# Side-chain choices for a nanobody against a DUF4286 protein

The target is a DUF4286 family protein from Emticicia: MLIFNITFNVESRISEQWIKWMKTNFIPVALETKLPKDIKVMRLLNEKENEDKTYAFQFHFKNMEDFMQFEMQHRERISDRYQMLFRGKLVEFTTLLQEV

The starting nanobody, numbered sequentially along its chain: DVQLVESGGGLVQPGGSLRLSCAASGFISSIVIMGWFRQAPGKEREFIGAIRVEDGKTFYAVSVKGRFTISRDNSKNTLYLQMNSLRPEDTAVYYCAALVNSVSTGKLIVYWGQGTLVTVSS

A model of the two together, with the target as the first chain:
Amino acid sequence: MLIFNITFNVESRISEQWIKWMKTNFIPVALETKLPKDIKVMRLLNEKENEDKTYAFQFHFKNMEDFMQFEMQHRERISDRYQMLFRGKLVEFTTLLQEV
Amino acid sequence: DVQLVESGGGLVQPGGSLRLSCAASGFISSIVIMGWFRQAPGKEREFIGAIRVEDGKTFYAVSVKGRFTISRDNSKNTLYLQMNSLRPEDTAVYYCAALVNSVSTGKLIVYWGQGTLVTVSS
């Protein structure tokens, strides 16, 4: 089991609009590739009022092959849309995790 | 940045063998996975196999398992693809790829080589 994790830090004033867009547009398109088995969305709860909001998008892949295909063939296309729509309003970090 | 240069492509007859090389240079200490992909004309890029740098574990697509072998020479930072029992359907441009943990950006980034052509024809 592999988890590809994208951590987003999103400006507070657009975070509700952004998460709604991601759930409606980003997540369904990513799942239609049939490469991630599931995508879990988590929000960081220990943040101060009016600070940027932090969300974790955890893509669950069965194996390395499915992750590499997703990353190489699909992620740029899928990510370009939110990068364009929310330019300058978010920062992202990525990590690849393996269940031990 | 990481630069990848493939070599070793060419024309080979069905049943033949060919070994591809991919020399990695630049910021190579951050490479976590290296792999091979191929793209036949009019087709999407297809995963062939990969090697995890930390322990050398290899992964192969079903279509090539048993015929292709991936290896890596750590001292030369070179990835290899040994292709045996080649078939006309193996004709494609073969690409080396590296998954890099970019400390400066906090992102996993994929770097691609420019590709090397393999033609399998009688």
């Amino acid at each position: 089991m592999l988890i590809f994790n994208i951590t987003f830090n999103v400006e507070s004033r657009i975070s509700e609009q952004w998460i709604k867009w991601m759930k409606t547009n980003f997540i369904p398109v990513a799942l239609e590739t049939k490469l991630p088995k599931d995508i879990k969305v988590m929000r960081l709860l220990n943040e101060k009022e009016n600070e940027d909001k932090t969300y974790a998008f955890q893509f669950h892949f069965k194996n390395m092959e499915d992750f590499m295909q997703f990353e190489m063939q699909h992620r740029e296309r899928i990510s370009d849309r939110y990068q364009m729509l929310f330019r300058g309003k978010l920062v992202e970090f990525t990590t690849l995790l393996q269940e031990v | 940045d990481v630069q990848l240069v493939e070599s070793g492509g060419g024309l080979v007859q069905p049943g033949g063998s060919l070994r591809l090389s991919c020399a990695a240079s630049g910021f190579i200490s951050s490479i976590v996975i290296m792999g091979w992909f191929r793209q036949a004309p009019g087709k999407e890029r297809e995963f062939i196999g990969a090697i995890r740098v930390e322990d050398g574990k290899t992964f192969y697509a079903v279509s090539v398992k048993g015929r292709f072998t991936i290896s890596r020479d750590n001292s030369k930072n070179t990835l290899y693809l040994q292709m045996n029992s080649l078939r006309p359907e193996d004709t494609a441009v073969y690409y080396c790829a590296a998954l890099v943990n970019s400390v400066s950006t906090g992102k996993l980034i994929v770097y691609w080589g420019q590709g090397t052509l393999v033609t399998v024809s009688s």

All structures and binding effects here are model predictions, and experiments might show otherwise.

## CDR3 and its neighbours on the target

The binder's Asn101 has no steady target contact, while Gly106 forms a backbone-to-backbone hydrogen bond with target Thr94. Is Asn101 to Tyr with Gly106 to Arg an upgrade or a downgrade?

A predicted upgrade. Arg106 keeps that bond and rests against target Phe93, while Tyr101 grazes Thr94. The added contact may help, though neither substitution can be credited alone. This mutant becomes the template, the best design so far, on which new mutants are built.

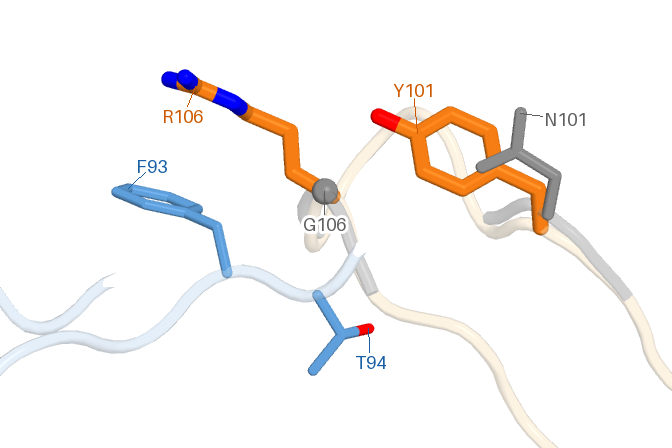
Gly106 to Arg and Asn101 to Tyr, with old side chains gray, new ones orange, and target Phe93 and Thr94 blue. The close-ups each come from a single predicted structure, whose polar contacts are dashed; only those that persist from model to model count as bonds in the text.

Binder Leu108 lies against target Phe4, Thr95 and Leu96, and its backbone bonds to Thr94. What is the likely effect of Leu108 to Ser?

A loss in predicted binding. Serine keeps the backbone bond and adds hydrogen bonds to target Glu71 and Arg75, but these apparently cannot replace the packing of a larger side chain.

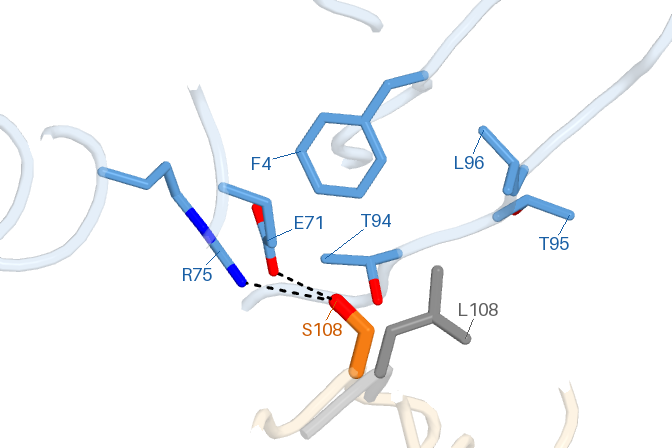
Leu108 to Ser among target Phe4, Glu71, Arg75 and Thr94 through Leu96.

Binder Ala97 only brushes target Met72, and Arg106 engages Phe93 and Thr94. How does Ala97 to Lys with Arg106 to Val stack up against the template?

Behind it, as modelled. Lys97 meets Met72 and bonds to the backbone of target Glu71, but Val106 loses the Thr94 bond. Binder Lys107 and Leu108 also lose their packing against target Glu92 and Thr95, respectively, suggesting a looser hold on the strand.

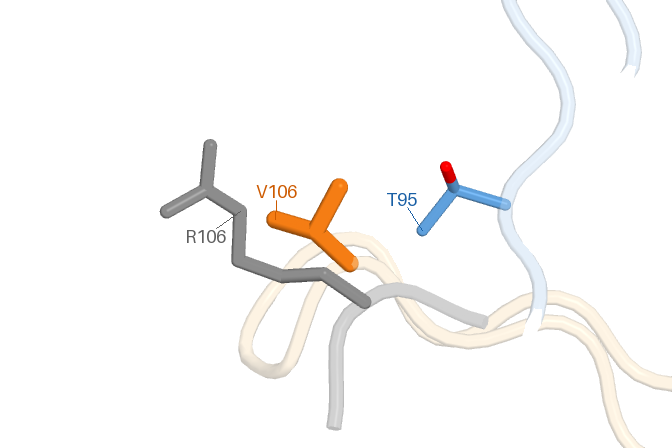
Arg106 to Val near target Thr95, with the old binder overlaid on the new pose.

Binder Arg106 leans on target Phe93, and Val110 on Met72. Would you agree that Arg106 to Leu with Val110 to Phe makes a better binder?

No, predicted binding is about equal. Leu106 preserves arginine's contacts, and Phe110 reaches target Met68, Glu71 and Met72. The binder's framework trades a backbone bond to target Gln73 for bonds to Gln69. The broader contact brings no clear benefit, and the template stays.

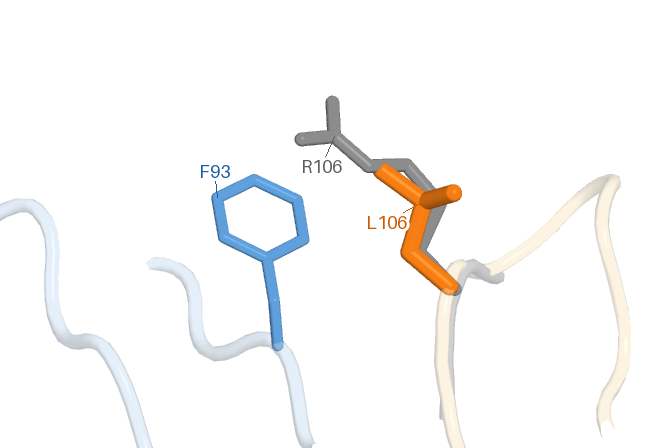
Arg106 to Leu beside target Phe93.

Binder Thr105 skims target Glu92 and Phe93, while Leu108 covers Phe4, Thr95 and Leu96. Can I order Thr105 to Ala with Leu108 to Gly without worrying about losing binding?

No, predicted binding drops sharply. The mutant cannot be placed reliably on the target, so its contacts are unknown. Removing the side chain at 108 is a plausible cause, given the serine result, but Ala105 may contribute.

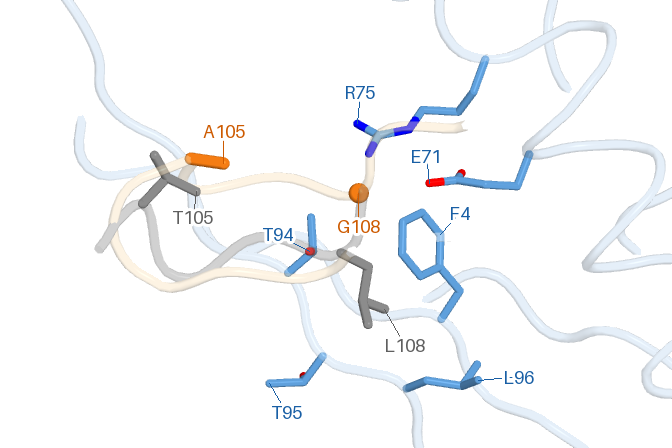
Leu108 to Gly and Thr105 to Ala, with target residues including Phe4, Thr95 and Leu96.

Binder Ser102 makes no lasting contact with the target. Is Ser102 to Asp a step up or down?

Neither, the prediction is a sideways move. Aspartate finds no steady partner either, which probably explains why its charge matters little. Ser102 stays.

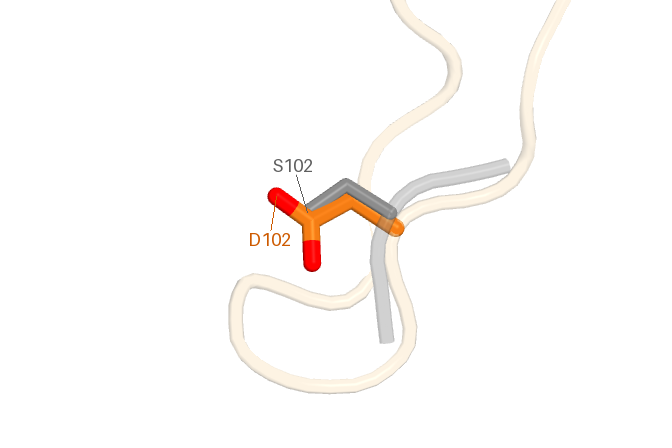
Ser102 to Asp, with no target residue near enough to draw.

Binder Tyr101 lightly touches target Thr94, as Thr105 does Glu92 and Phe93. What should we expect from Tyr101 to Gln with Thr105 to Val?

Binding is expected to weaken. Gln101 grazes target Thr94 and Thr95, and Val105 grazes Phe93. Such faint contacts do not explain the loss.

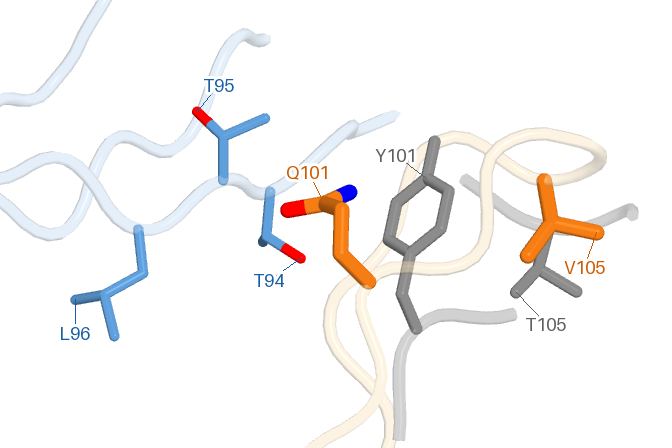
Tyr101 to Gln and Thr105 to Val, with target Thr94, Thr95 and Leu96.

How does Thr105 to Ile alone, at the binder's light contact with target Glu92 and Phe93, compare with the template?

Roughly level in predicted binding. Isoleucine skims the same residues, probably burying too little surface to matter, and is not kept.

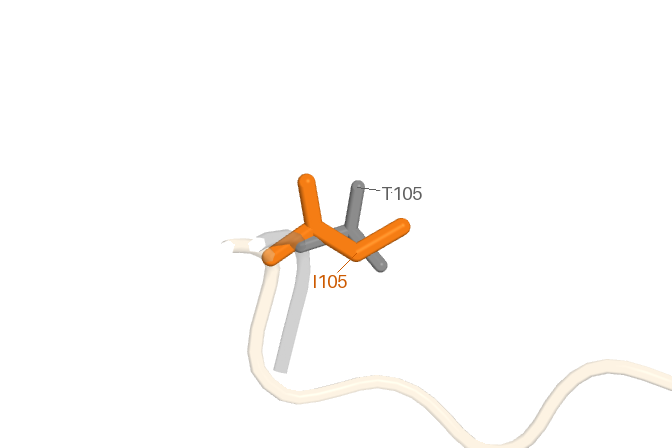
Thr105 to Ile, with no target residue within drawing range.

## The target's helical face and Phe93

Binder Phe59 sits against target Met64, and Arg106 against Phe93. Is it fair to claim that Phe59 to Leu with Arg106 to Ile binds better?

No, it is predicted to bind worse. Both new residues keep their partners, including the backbone bond to target Thr94, so the contacts offer no clear explanation.

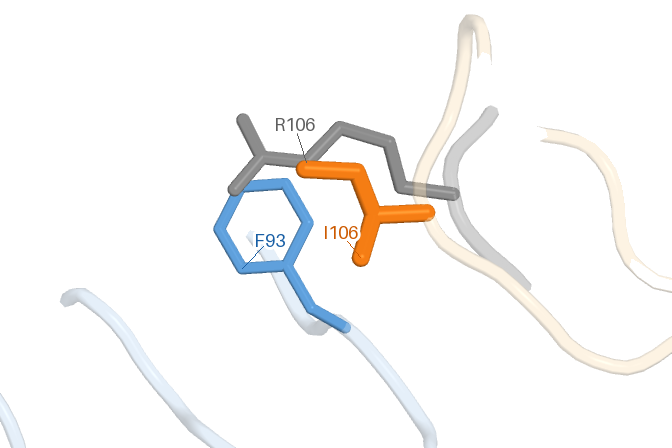
Arg106 to Ile beside target Phe93.

Lys57, in the binder's CDR2, has no stable target partner. Is Lys57 to Thr safe to order?

Yes, computed binding holds steady. Thr57 likewise has no partner, and although binder Val110 gains contact with target Glu71, the template is unchanged.

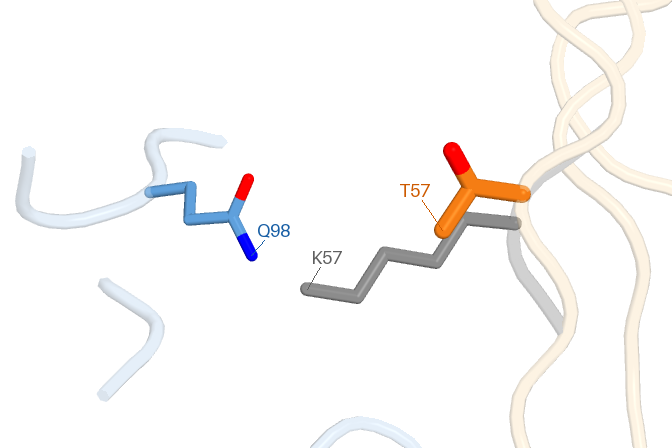
Lys57 to Thr, with target Gln98.

Ile33, in the binder's CDR1, spans target Met64 and Met68, while Arg106 meets Phe93 and Thr94. Is Ile33 to Thr with Arg106 to Lys an upgrade or a downgrade?

A modelled downgrade. Lys106 retains arginine's contacts, but Thr33 holds only Met68. Reduced hydrophobic cover for Met64 is a reasonable suspect, although neither substitution is tested alone.

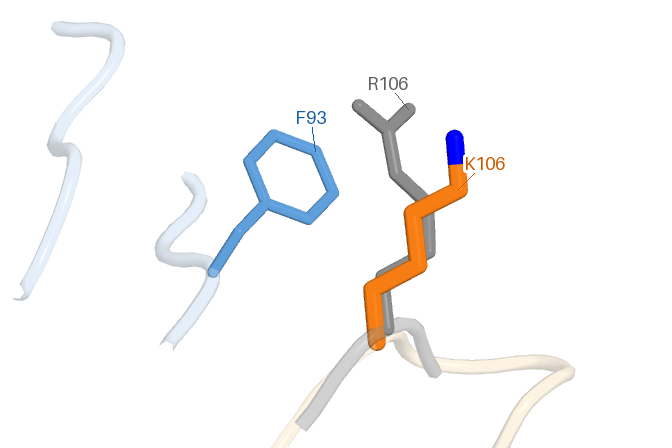
Arg106 to Lys beside target Phe93.

Binder Ala97 scarcely reaches target Met72. What is Ala97 to Trp likely to do?

No real change in binding is predicted. The large ring settles against target Met68 and Met72, but binder Phe37 already contacts both, perhaps leaving little to gain. Alanine stays.

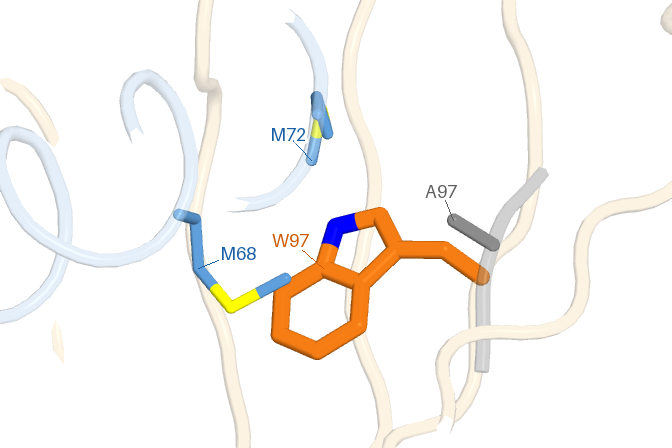
Ala97 to Trp beside target Met68 and Met72.

With binder Ile33 on target Met64 and Met68, and Arg106 on Phe93, where does Ile33 to His with Arg106 to Tyr stand against the template?

Far behind it in the prediction, with no trustworthy bound arrangement. As with threonine, a more polar residue at 33 may suit the methionines poorly, but Tyr106 could also be responsible.

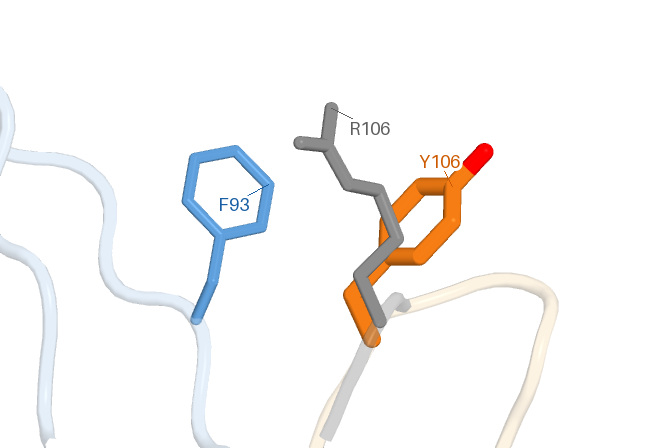
Arg106 to Tyr, with target Phe93.

## The strand around target Thr94

Binder Thr105 brushes target Glu92 and Phe93, while Leu108 nestles against Phe4, Thr95 and Leu96. Suppose someone says Thr105 to Tyr with Leu108 to His beats the template: agree or disagree?

Agree, it is predicted to bind better, and it becomes the template. His108 keeps leucine's packing and backbone bond while adding another hydrogen bond to target Thr94. Tyr105 remains marginal, and binder Lys107 shifts from target Glu92 to Thr94. Histidine plausibly supplies both the bulk that serine lacks and a useful polar group, though its effect is not separated from tyrosine's.

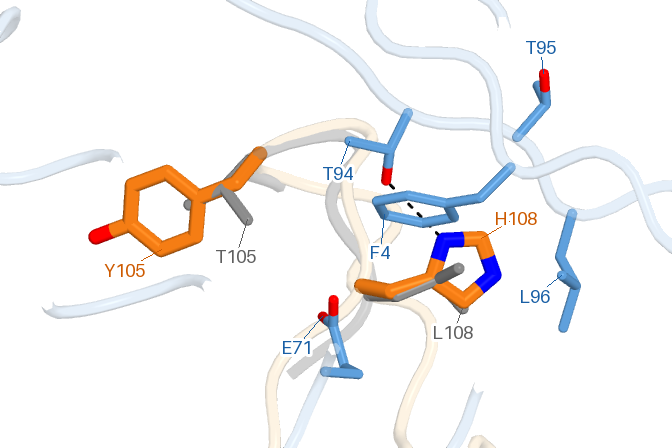
Leu108 to His and Thr105 to Tyr, with target Phe4, Glu71 and Thr94 through Leu96.

## Around target Met64 and Met72

Arg52, in the binder's CDR2, hydrogen-bonds to target Gln98. Can I order Arg52 to Lys without sacrificing binding?

Yes, binding is expected to hold. Lysine keeps the bond and the positive charge, which may explain the tie despite a new contact with target Met64. It is not carried forward.

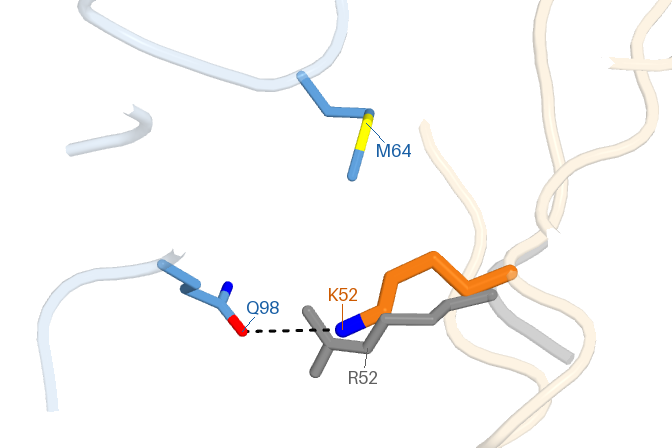
Arg52 to Lys, with target Met64 and Gln98.

Does Arg52 to Ile, replacing that same partner of target Gln98, move the binder up or down?

Up, by prediction, and Ile52 joins the template. It lies against target Met64 and gives up the Gln98 bond, while binder Ala97 loses packing with Met72. Since lysine also reaches Met64 without a gain, the benefit probably comes from putting a compact, uncharged side chain beside the methionine.

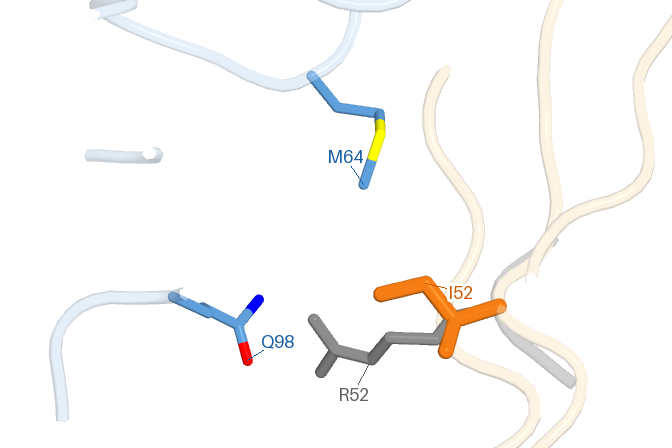
Arg52 to Ile, with target Met64 and Gln98.

Val110, in the binder's CDR3, now rests on target Glu71 and Met72. What is the likely effect of Val110 to Arg?

A gain in predicted binding, and the substitution is kept. Arginine retains both contacts, extends to target Glu76 and forms salt bridges with both glutamates, which apparently outweigh repulsion from nearby target Arg75. In the binder's framework, Phe37 gains contact with target Gln69, Glu44 bonds to His74, and the Arg45 backbone switches from Gln73 to Gln69.

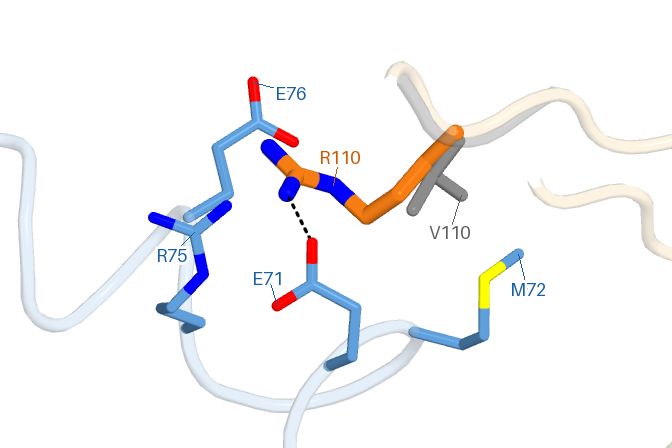
Val110 to Arg among target Glu71, Met72, Arg75 and Glu76.

## The whole interface

The best design overall carries Arg52 to Ile, Asn101 to Tyr, Thr105 to Tyr, Gly106 to Arg, Leu108 to His and Val110 to Arg. It is predicted to bind far better than the starting nanobody, with a confidently modelled interface.

Its sequence is: DVQLVESGGGLVQPGGSLRLSCAASGFISSIVIMGWFRQAPGKEREFIGAIIVEDGKTFYAVSVKGRFTISRDNSKNTLYLQMNSLRPEDTAVYYCAALVYSVSYRKHIRYWGQGTLVTVSS

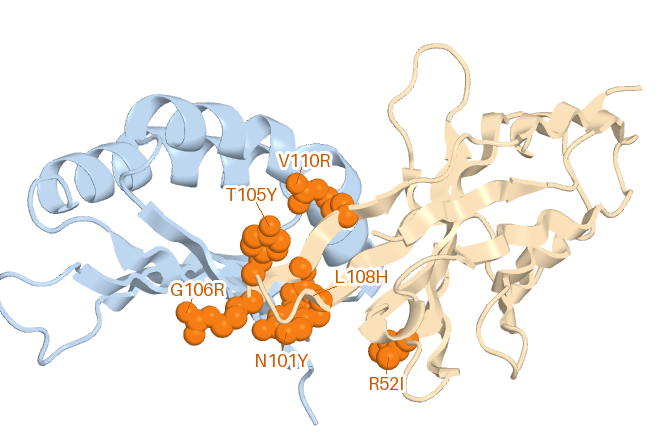
The final complex, with the target pale blue, the binder pale orange and substituted side chains as orange spheres.

On the target's helical face, the predictions favor hydrophobic cover for Met64, Phe67, Met68 and Met72, supplied by binder Ile33, Phe37, Phe47, Ile52, Phe59, Leu99 and Trp112. At binder position 110, they favor a long, positive side chain that reaches target Glu71 and Glu76.

Along the strands, they favor backbone bonds from binder positions 106 and 108 to target Thr94, with a side chain such as arginine at 106 against Phe93. Position 108 appears to need enough bulk to cover target Phe4, Thr95 and Leu96, which histidine provides along with a hydrogen bond.

The predictions argue against small residues at binder position 108. Less certainly, because the substitutions come in pairs, they discourage polar residues at 33, valine or isoleucine at 106, and removing the rings at 59 or 101. Extra bulk at 97 and the substitutions tried at 57 and 102 offer no predicted gain.